# Varying a nanobody against a Bacteroidota arsenate reductase

The starting design was a nanobody that rested its CDR3 loop against a largely helical face of arsenate reductase from Bacteroidota.

Target sequence: MTITVWHLSTCSTCSRILKELGLSDSNATLKDIKTDPVTKEELESMKANVGSYKALINGRSMQFRTMDKKARDLGEDEAKELLLSHYAFLKRPVIKIDDTYFVGNSKKIVAAAKSKLNHD

Starting nanobody: EVQLVESGGGLVQPGGSLTLSCAASGSTSNIYIMAWYRQAPGKKRELVAGISRGGRTSYMDSVKGRFTISRDNAKNSVYLQMNSLRAEDTAVYYCTAITYDEERDIIDFYWGQGTLVTVSS

This is the structural model for those sequences.
């Protein structure tokens, strides 16, 4: 079982999820997206698994000062360029278990990741 | 609080050239991307070109090879050189600054008022 986690070390939600899943002190590869930014190749692999770059955008942190625009209003090329531009745009954590990705911090996603970890 | 002032728009014939300029002022230290968006009548606003703090550039496919984005760090300014203009480039062009407040984990988009580019015979 090969586990890679893209997270932000200053994000308390990321830390809580990693602790809940037992990944804080494991043999998992932990990558802090601020100091080890997601590469183009890594992003393409995430997109291939999730189905869209827009689905990887951290929409909760976005504000548009002169326009009410949300992550769902982004085009795919726009989302790709934003994700490559700065770590702040990527949903986190991103947990890769073998060839399966679990993206974000929802209860459903965290429960799915926990189930995957326990059934191998 | 970032303020953006665009200039350089106008009427130009197909095949012509224009240079758009954008000057940023205010709290500019958190700007990590400056970009140009455009909005044609009846269409959604679209990203045309962007330039990062480190100088990395990006372009939408339809403008690659015709448009060049550049920056002048001393003036906190960004420029869009538009060559070989086509009718479909007609739009209001908006300068955009994208900031990140790390302490609050907030991404903000700041927009100028826009400058009209009309490509017509």
């Amino acid at each position: 079982m090969t586990i890679t986690v893209w997270h932000l070390s200053t994000c308390s939600t990321c830390s809580r999820i990693l602790k809940e899943l037992g990944l804080s002190d494991s043999n998992a590869t932990l990558k802090d997206i601020k100091t080890d930014p997601v590469t183009k190749e890594e992003l393409e692999s995430m997109k291939a698994n999730v189905g869209s770059y827009k689905a990887l955008i951290n929409g909760r942190s976005m504000q548009f000062r002169t326009m009410d625009k949300k992550a769902r209003d982004l085009g795919e090329d726009e989302a790709k360029e934003l994700l490559l531009s700065h770590y702040a745009f990527l949903k986190r954590p991103v947990i890769k278990i073998d060839d399966t990705y679990f993206v974000g911090n929802s209860k459903k996603i965290v429960a799915a990741a926990k189930s995957k970890l326990n059934h191998d | 609080e970032v303020q953006l002032v665009e200039s350089g728009g106008g009427l130009v014939q197909p095949g012509g050239s224009l240079t758009l300029s954008c000057a940023a002022s205010g709290s500019t230290s958190n700007i990590y991307i400056m970009a140009w968006y455009r909005q044609a009548p009846g269409k959604k606003r679209e990203l045309v070109a962007g330039i990062s703090r480190g100088g990395r550039t990006s372009y939408m496919d339809s403008v690659k090879g015709r448009f060049t984005i550049s920056r002048d760090n001393a003036k906190n300014s960004v420029y869009l050189q538009m060559n070989s203009l086509r009718a479909e480039d007609t739009a209001v062009y908006y300068c955009t600054a994208i900031t990140y407040d790390e302490e609050r984990d907030i991404i903000d988009f700041y927009w100028g008022q826009g400058t009209l580019v009309t490509v017509s015979s």

All structures and outcomes here were computed, and none was measured. Numbering runs sequentially along each chain and follows no antibody scheme.

In CDR3, Ile107 and Phe109 paired their backbones with the target stretch from Ser61 to Arg65, while their side chains met a hydrophobic patch around target Met62 and Phe89. The loop's Glu102, Asp105 and Asp108 formed salt bridges with target Lys34, Arg92 and Arg65, respectively. CDR1 touched target Ser85, His86 and Phe89, and the framework reached target Thr66, Met67 and Glu78.

Each mutant was compared with the parent sequence, meaning the best design up to that point.

## 1. Asp105Asn

The CDR3 replacement Asp105Asn left predicted affinity about the same, so the parent sequence stayed. Asparagine kept the hydrogen bonds to target Ser61 and exchanged the salt bridge with target Arg92 for a hydrogen bond, suggesting that a neutral polar group was sufficient here.

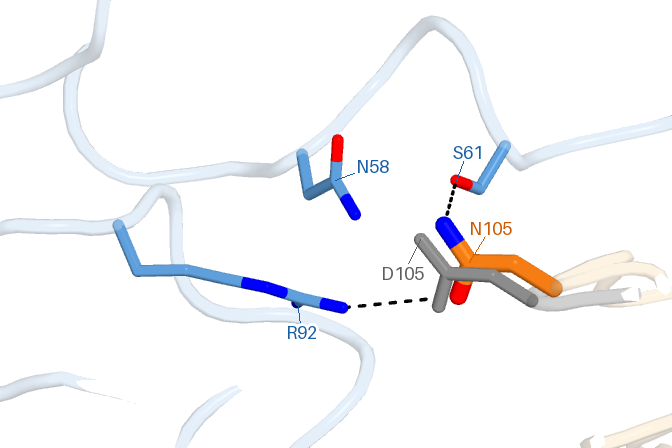
Asp105Asn, with the old side chain in gray, the new one in orange, and target Asn58, Ser61 and Arg92 in blue. These views use one predicted model apiece and draw its polar contacts as dashes; the discussion ignores those that don't recur across predictions.

## 2. Tyr100Trp/Asp108Pro

Together, Tyr100Trp/Asp108Pro in CDR3 were predicted to impair binding and were dropped. Tryptophan still lay against target His86 and Ala88 but lost Tyr87. Proline gave up the salt bridge to target Arg65 and only grazed that residue. Either replacement could have been responsible.

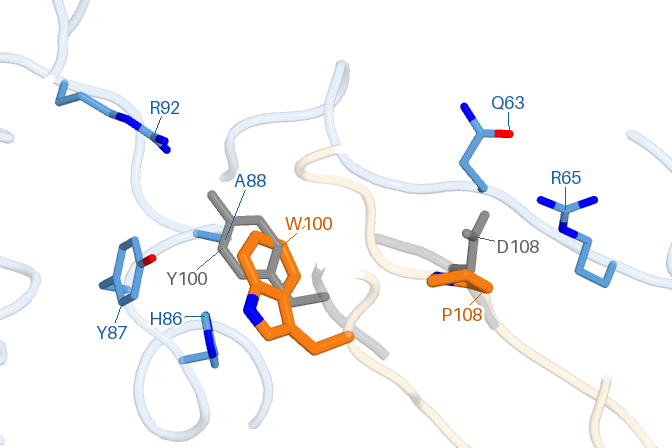
Tyr100Trp/Asp108Pro with target Arg65, His86, Tyr87 and Ala88.

## 3. Asp108Thr

Predicted affinity increased with Asp108Thr, which entered the parent sequence. Threonine remained against target Arg65 despite having no charge for a salt bridge. Its branched side chain favors an extended backbone, which may have suited a position between residues that paired with the target's main chain.

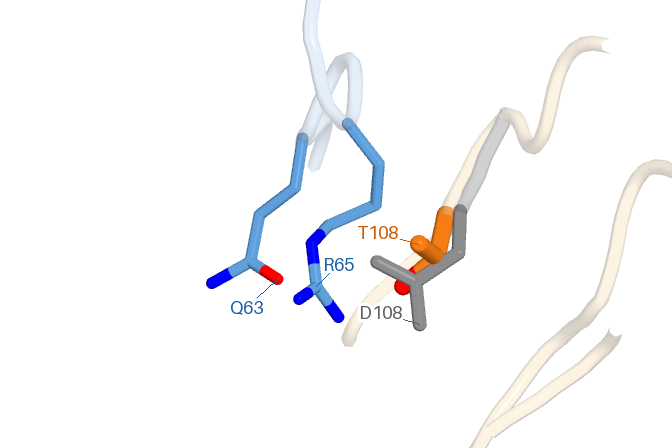
Asp108Thr beside target Gln63 and Arg65.

## 4. Phe109Met

Phe109Met, also in CDR3, was predicted to destabilize the complex and was not kept. Methionine preserved the backbone hydrogen bonds and the contacts with target Met62 and Phe64, but no longer reached Leu82 or Phe89. A flexible chain probably filled this hydrophobic site less well than a broad ring.

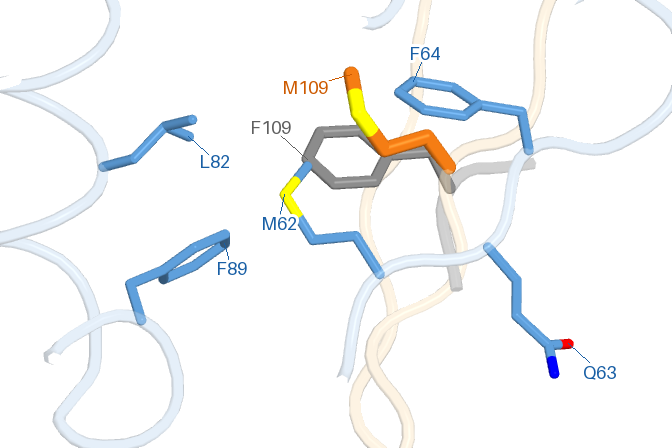
Phe109Met among target Met62, Phe64, Leu82 and Phe89.

## 5. Ser58Asn/Tyr100Leu

Ser58Asn/Tyr100Leu was expected to reduce affinity sharply and was discarded. In CDR2, the new asparagine hydrogen bonded to the backbone of target Ser85. Leucine, however, lost the tyrosine's packing along target His86 to Ala88 and its hydrogen bond to Arg92. The nanobody shifted, and its Glu102 parted from target Lys34, although this pair could not show which replacement was the cause.

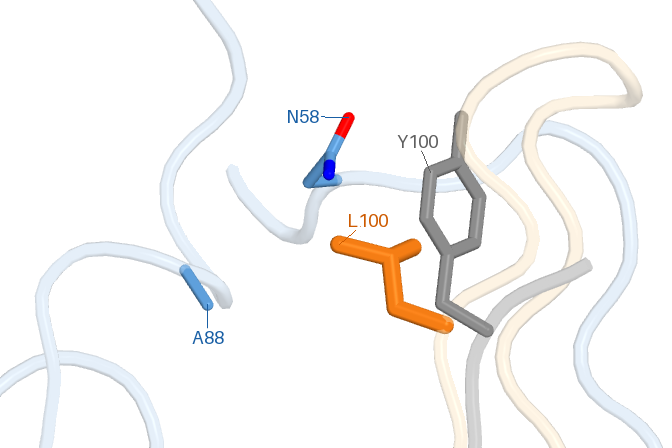
Tyr100Leu near target Asn58 and Ala88, with the old binder laid onto the new pose.

## 6. Ile107Arg

With Ile107Arg in CDR3, predicted affinity decreased steeply, so isoleucine stayed. Arginine hydrogen bonded to the backbone of target Asn58 and Ala88, but the main-chain pairing with target Ser61 and Gln63 disappeared, as did contact with Met62. A long, charged side chain seemed to fit poorly in this hydrophobic spot.

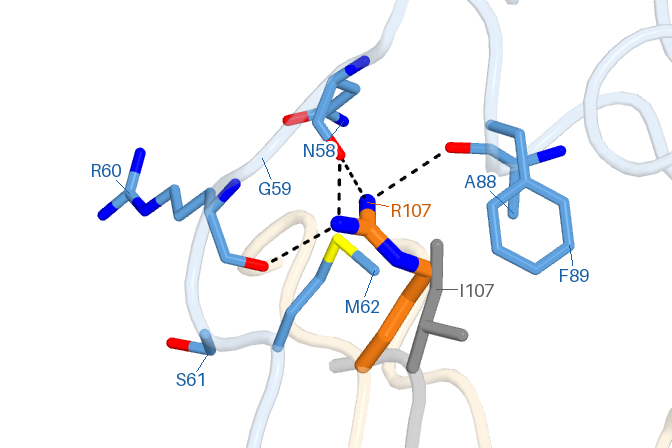
Ile107Arg with target Asn58, Ser61, Met62, Ala88 and Phe89.

## 7. Arg56Ser/Tyr110Trp

Arg56Ser/Tyr110Trp was expected neither to help nor to hurt, and the parent sequence stood. Neither arginine nor serine at CDR2 position 56 made a consistent contact. In CDR3, tryptophan leaned on target Arg65 as tyrosine had, with no apparent benefit from the larger ring.

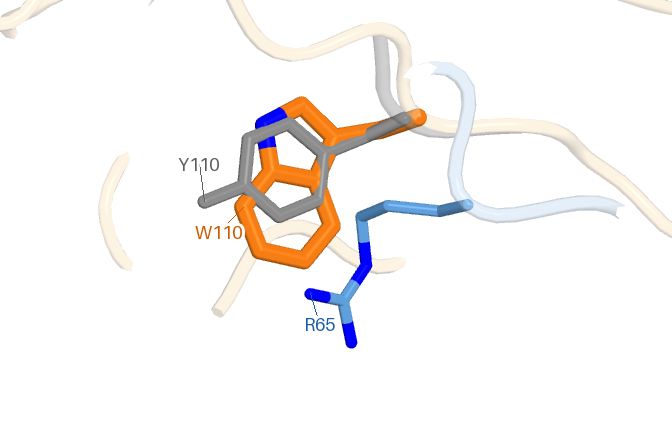
Tyr110Trp next to target Arg65.

## 8. Tyr100Arg

On its own, Tyr100Arg was predicted to impair binding severely and was rejected. Arginine reached target Phe89 and the backbone of Asn58, but abandoned His86, Tyr87 and Arg92. As in the leucine mutant, the nanobody moved and lost its salt bridge to target Lys34, which suggested that the tyrosine helped hold CDR3 in place.

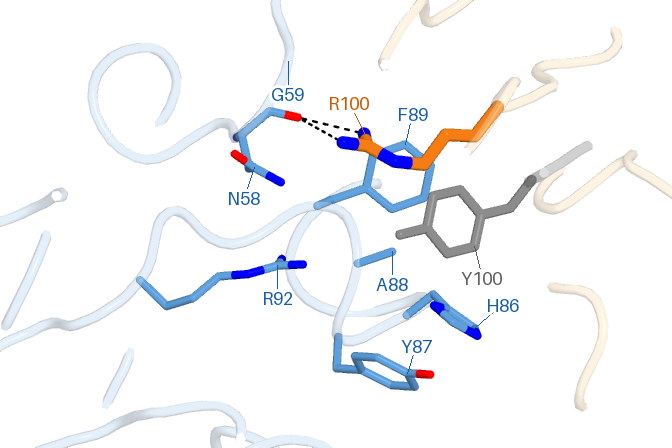
Tyr100Arg amid target Asn58, His86, Tyr87, Ala88, Phe89 and Arg92.

## 9. Ser52Asn

Ser52Asn in CDR2 was expected to enhance affinity and was carried forward. Serine had made no lasting contact, and asparagine only brushed target Ser85, while binder Glu102 lost its hydrogen bond to target Tyr87. These contacts did not explain the gain.

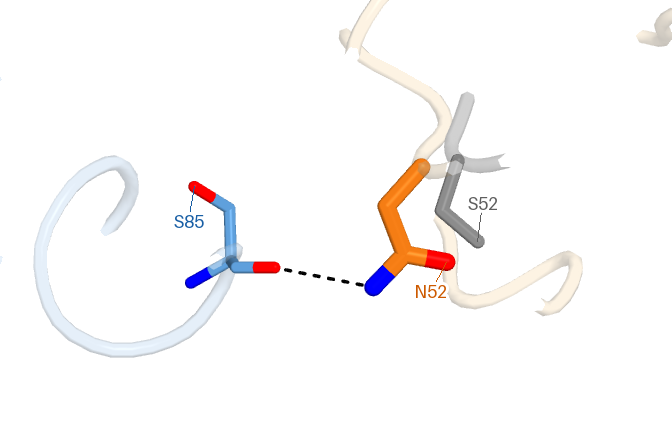
Ser52Asn near target Ser85.

## 10. Phe109Met

Repeated on the updated parent sequence, Phe109Met was predicted to destabilize the complex greatly, and phenylalanine remained. The backbone pairing survived, but the side chain now rested only on target Phe64, having lost Met62, Leu82 and Phe89. This again pointed to a need for the ring's bulk.

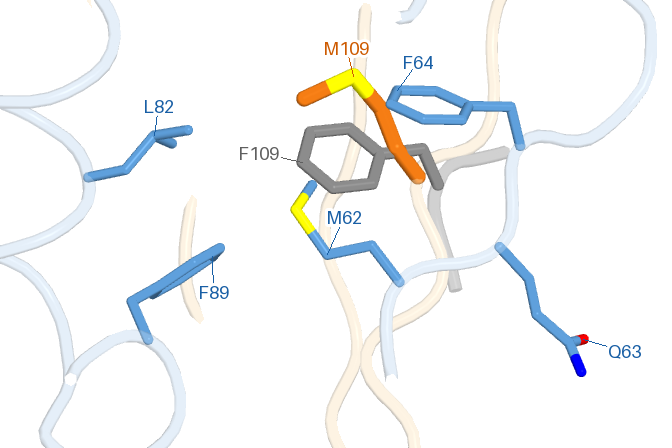
Phe109Met with target Met62, Gln63, Phe64, Leu82 and Phe89.

## 11. Ile107Met

Ile107Met was expected to hurt binding and was set aside. Unlike arginine, methionine maintained the main-chain pairing. It still touched target Ala88 and Phe89 but stopped packing against Ser61 and Met62, so isoleucine's branched shape appeared to matter along with its hydrophobicity.

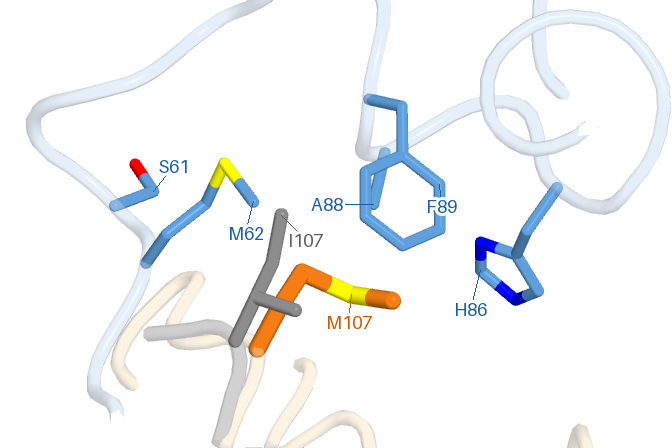
Ile107Met among target Ser61, Met62, Ala88 and Phe89.

## 12. Thr108Ala

Predicted affinity decreased with Thr108Ala, so threonine was retained. Where threonine had pressed against target Arg65, alanine made only glancing contact with it and with target Gln63. A lone methyl group was probably too small, and it also lacked threonine's preference for an extended backbone.

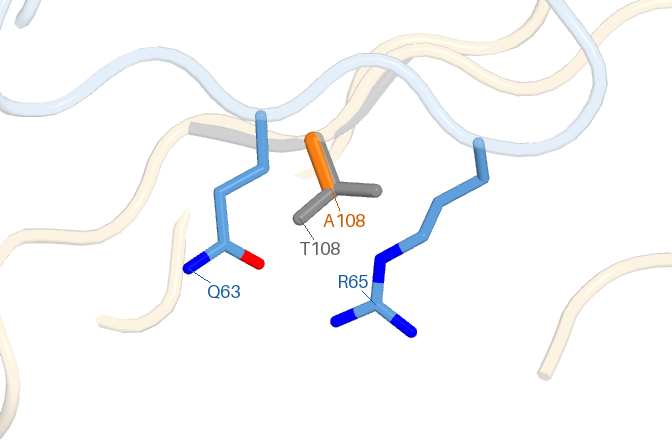
Thr108Ala alongside target Gln63 and Arg65.

## 13. Ile33Arg/Thr108Ser

The pair Ile33Arg/Thr108Ser was predicted to impair binding and went no further. In CDR1, arginine scarcely met target Ser85, where isoleucine had sat closely. Serine, lacking threonine's methyl group, likewise loosened the contact with target Arg65. Either loss of packing may have contributed.

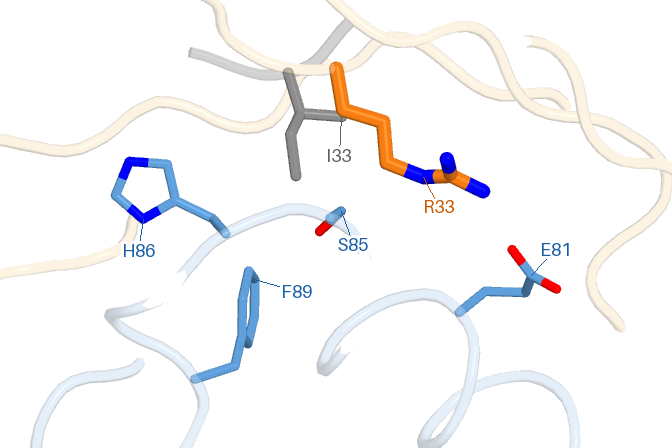
Ile33Arg with target Glu81, Ser85, His86 and Phe89.

## 14. Tyr32Ile

Tyr32Ile in CDR1 was predicted to improve binding and joined the parent sequence. Isoleucine stayed against target His86 but lost Phe89 in this model. Elsewhere, binder Arg56 and Glu102 gained hydrogen bonds to target Ser85 and Tyr87, respectively. The benefit may have been indirect, with the smaller side chain letting neighboring loops settle.

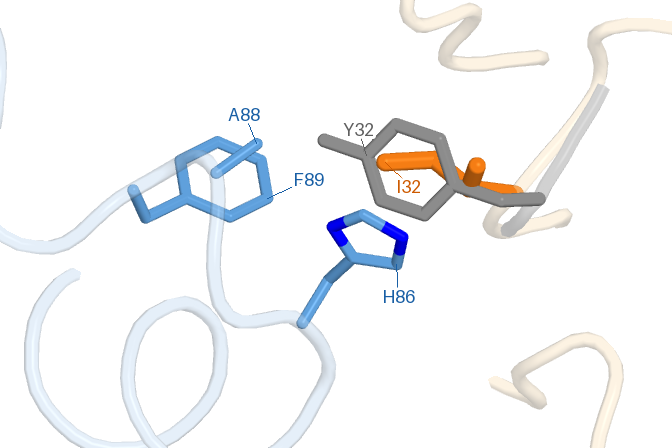
Tyr32Ile beside target His86, Ala88 and Phe89.

## 15. Ile33Tyr/Ile98Val

Ile33Tyr/Ile98Val made little difference to predicted affinity and was not adopted. Tyrosine kept contact with target Ser85 and traded Phe89 for Leu82, while the shorter valine in CDR3 largely withdrew from target Phe89. Gains and losses may have canceled out.

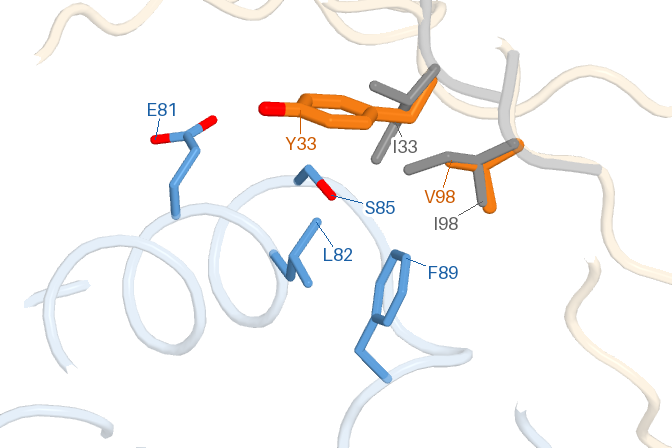
Ile33Tyr/Ile98Val with target Glu81, Leu82, Ser85 and Phe89.

## 16. Ile33Leu/Tyr110His

Ile33Leu/Tyr110His was predicted to stabilize the complex, and both replacements were kept. Leucine held on to target Ser85 but not Phe89, and histidine hydrogen bonded to target Arg65, where tyrosine had simply packed. Framework residues Gln39, Lys44 and Arg45 also gained contacts with target Asp68. The new contacts may explain the gain, but neither replacement could be credited alone.

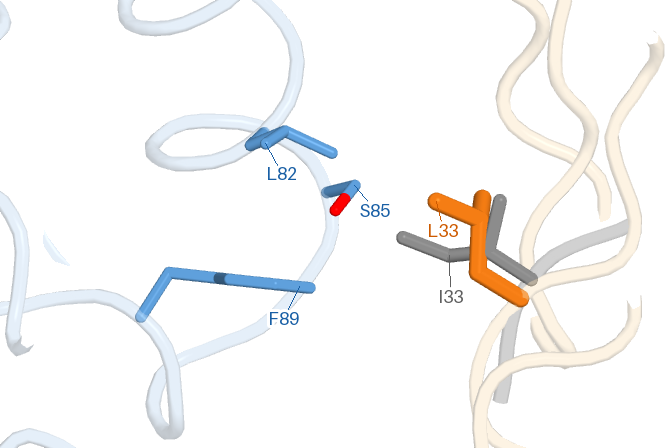
Ile33Leu near target Leu82, Ser85 and Phe89.

## The best design

The best design overall carried Tyr32Ile/Ile33Leu/Ser52Asn/Asp108Thr/Tyr110His. It was predicted to bind far better than the start, and its interface was modeled with confidence.

Final nanobody: EVQLVESGGGLVQPGGSLTLSCAASGSTSNIILMAWYRQAPGKKRELVAGINRGGRTSYMDSVKGRFTISRDNAKNSVYLQMNSLRAEDTAVYYCTAITYDEERDIITFHWGQGTLVTVSS

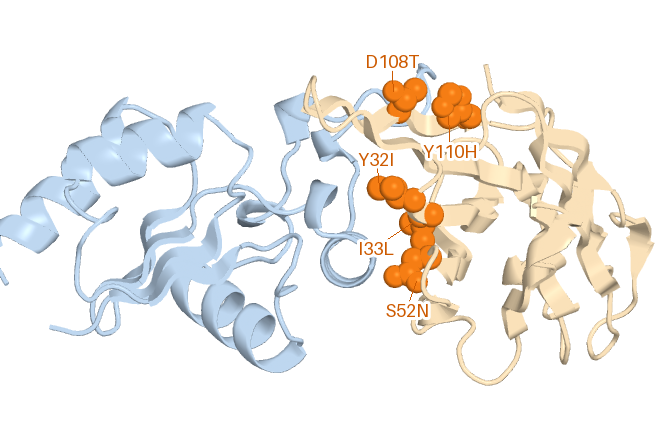
The whole final complex, with the target in pale blue, the binder in pale orange and the side chains that differ from the start as orange spheres.

## What this target wants from a binder

The predictions favored a CDR3 that paired its backbone with the target around Ser61 and Gln63 and covered the adjoining hydrophobic patch. Binder positions 100, 107 and 109 carried this interface: a tyrosine to lie along target Tyr87 and Ala88 and hydrogen bond to Arg92, a branched isoleucine against target Met62 and Phe89, and a phenylalanine ring against target Met62 and Phe64.

Beside target Arg65, the models preferred threonine at binder position 108 to either aspartate or alanine, so an opposite charge was not automatically the best partner. Binder position 105 similarly accepted aspartate or asparagine. Around this core, the predictions favored isoleucine at 32, asparagine at 52, and the combination of leucine at 33 with histidine at 110.

They argued most strongly against arginine at binder position 100 or 107 and methionine at 109, and also disfavored methionine at 107 and alanine at 108. Every mutant that replaced binder Tyr100, Ile107 or Phe109 was expected to bind more weakly, even when it formed new hydrogen bonds.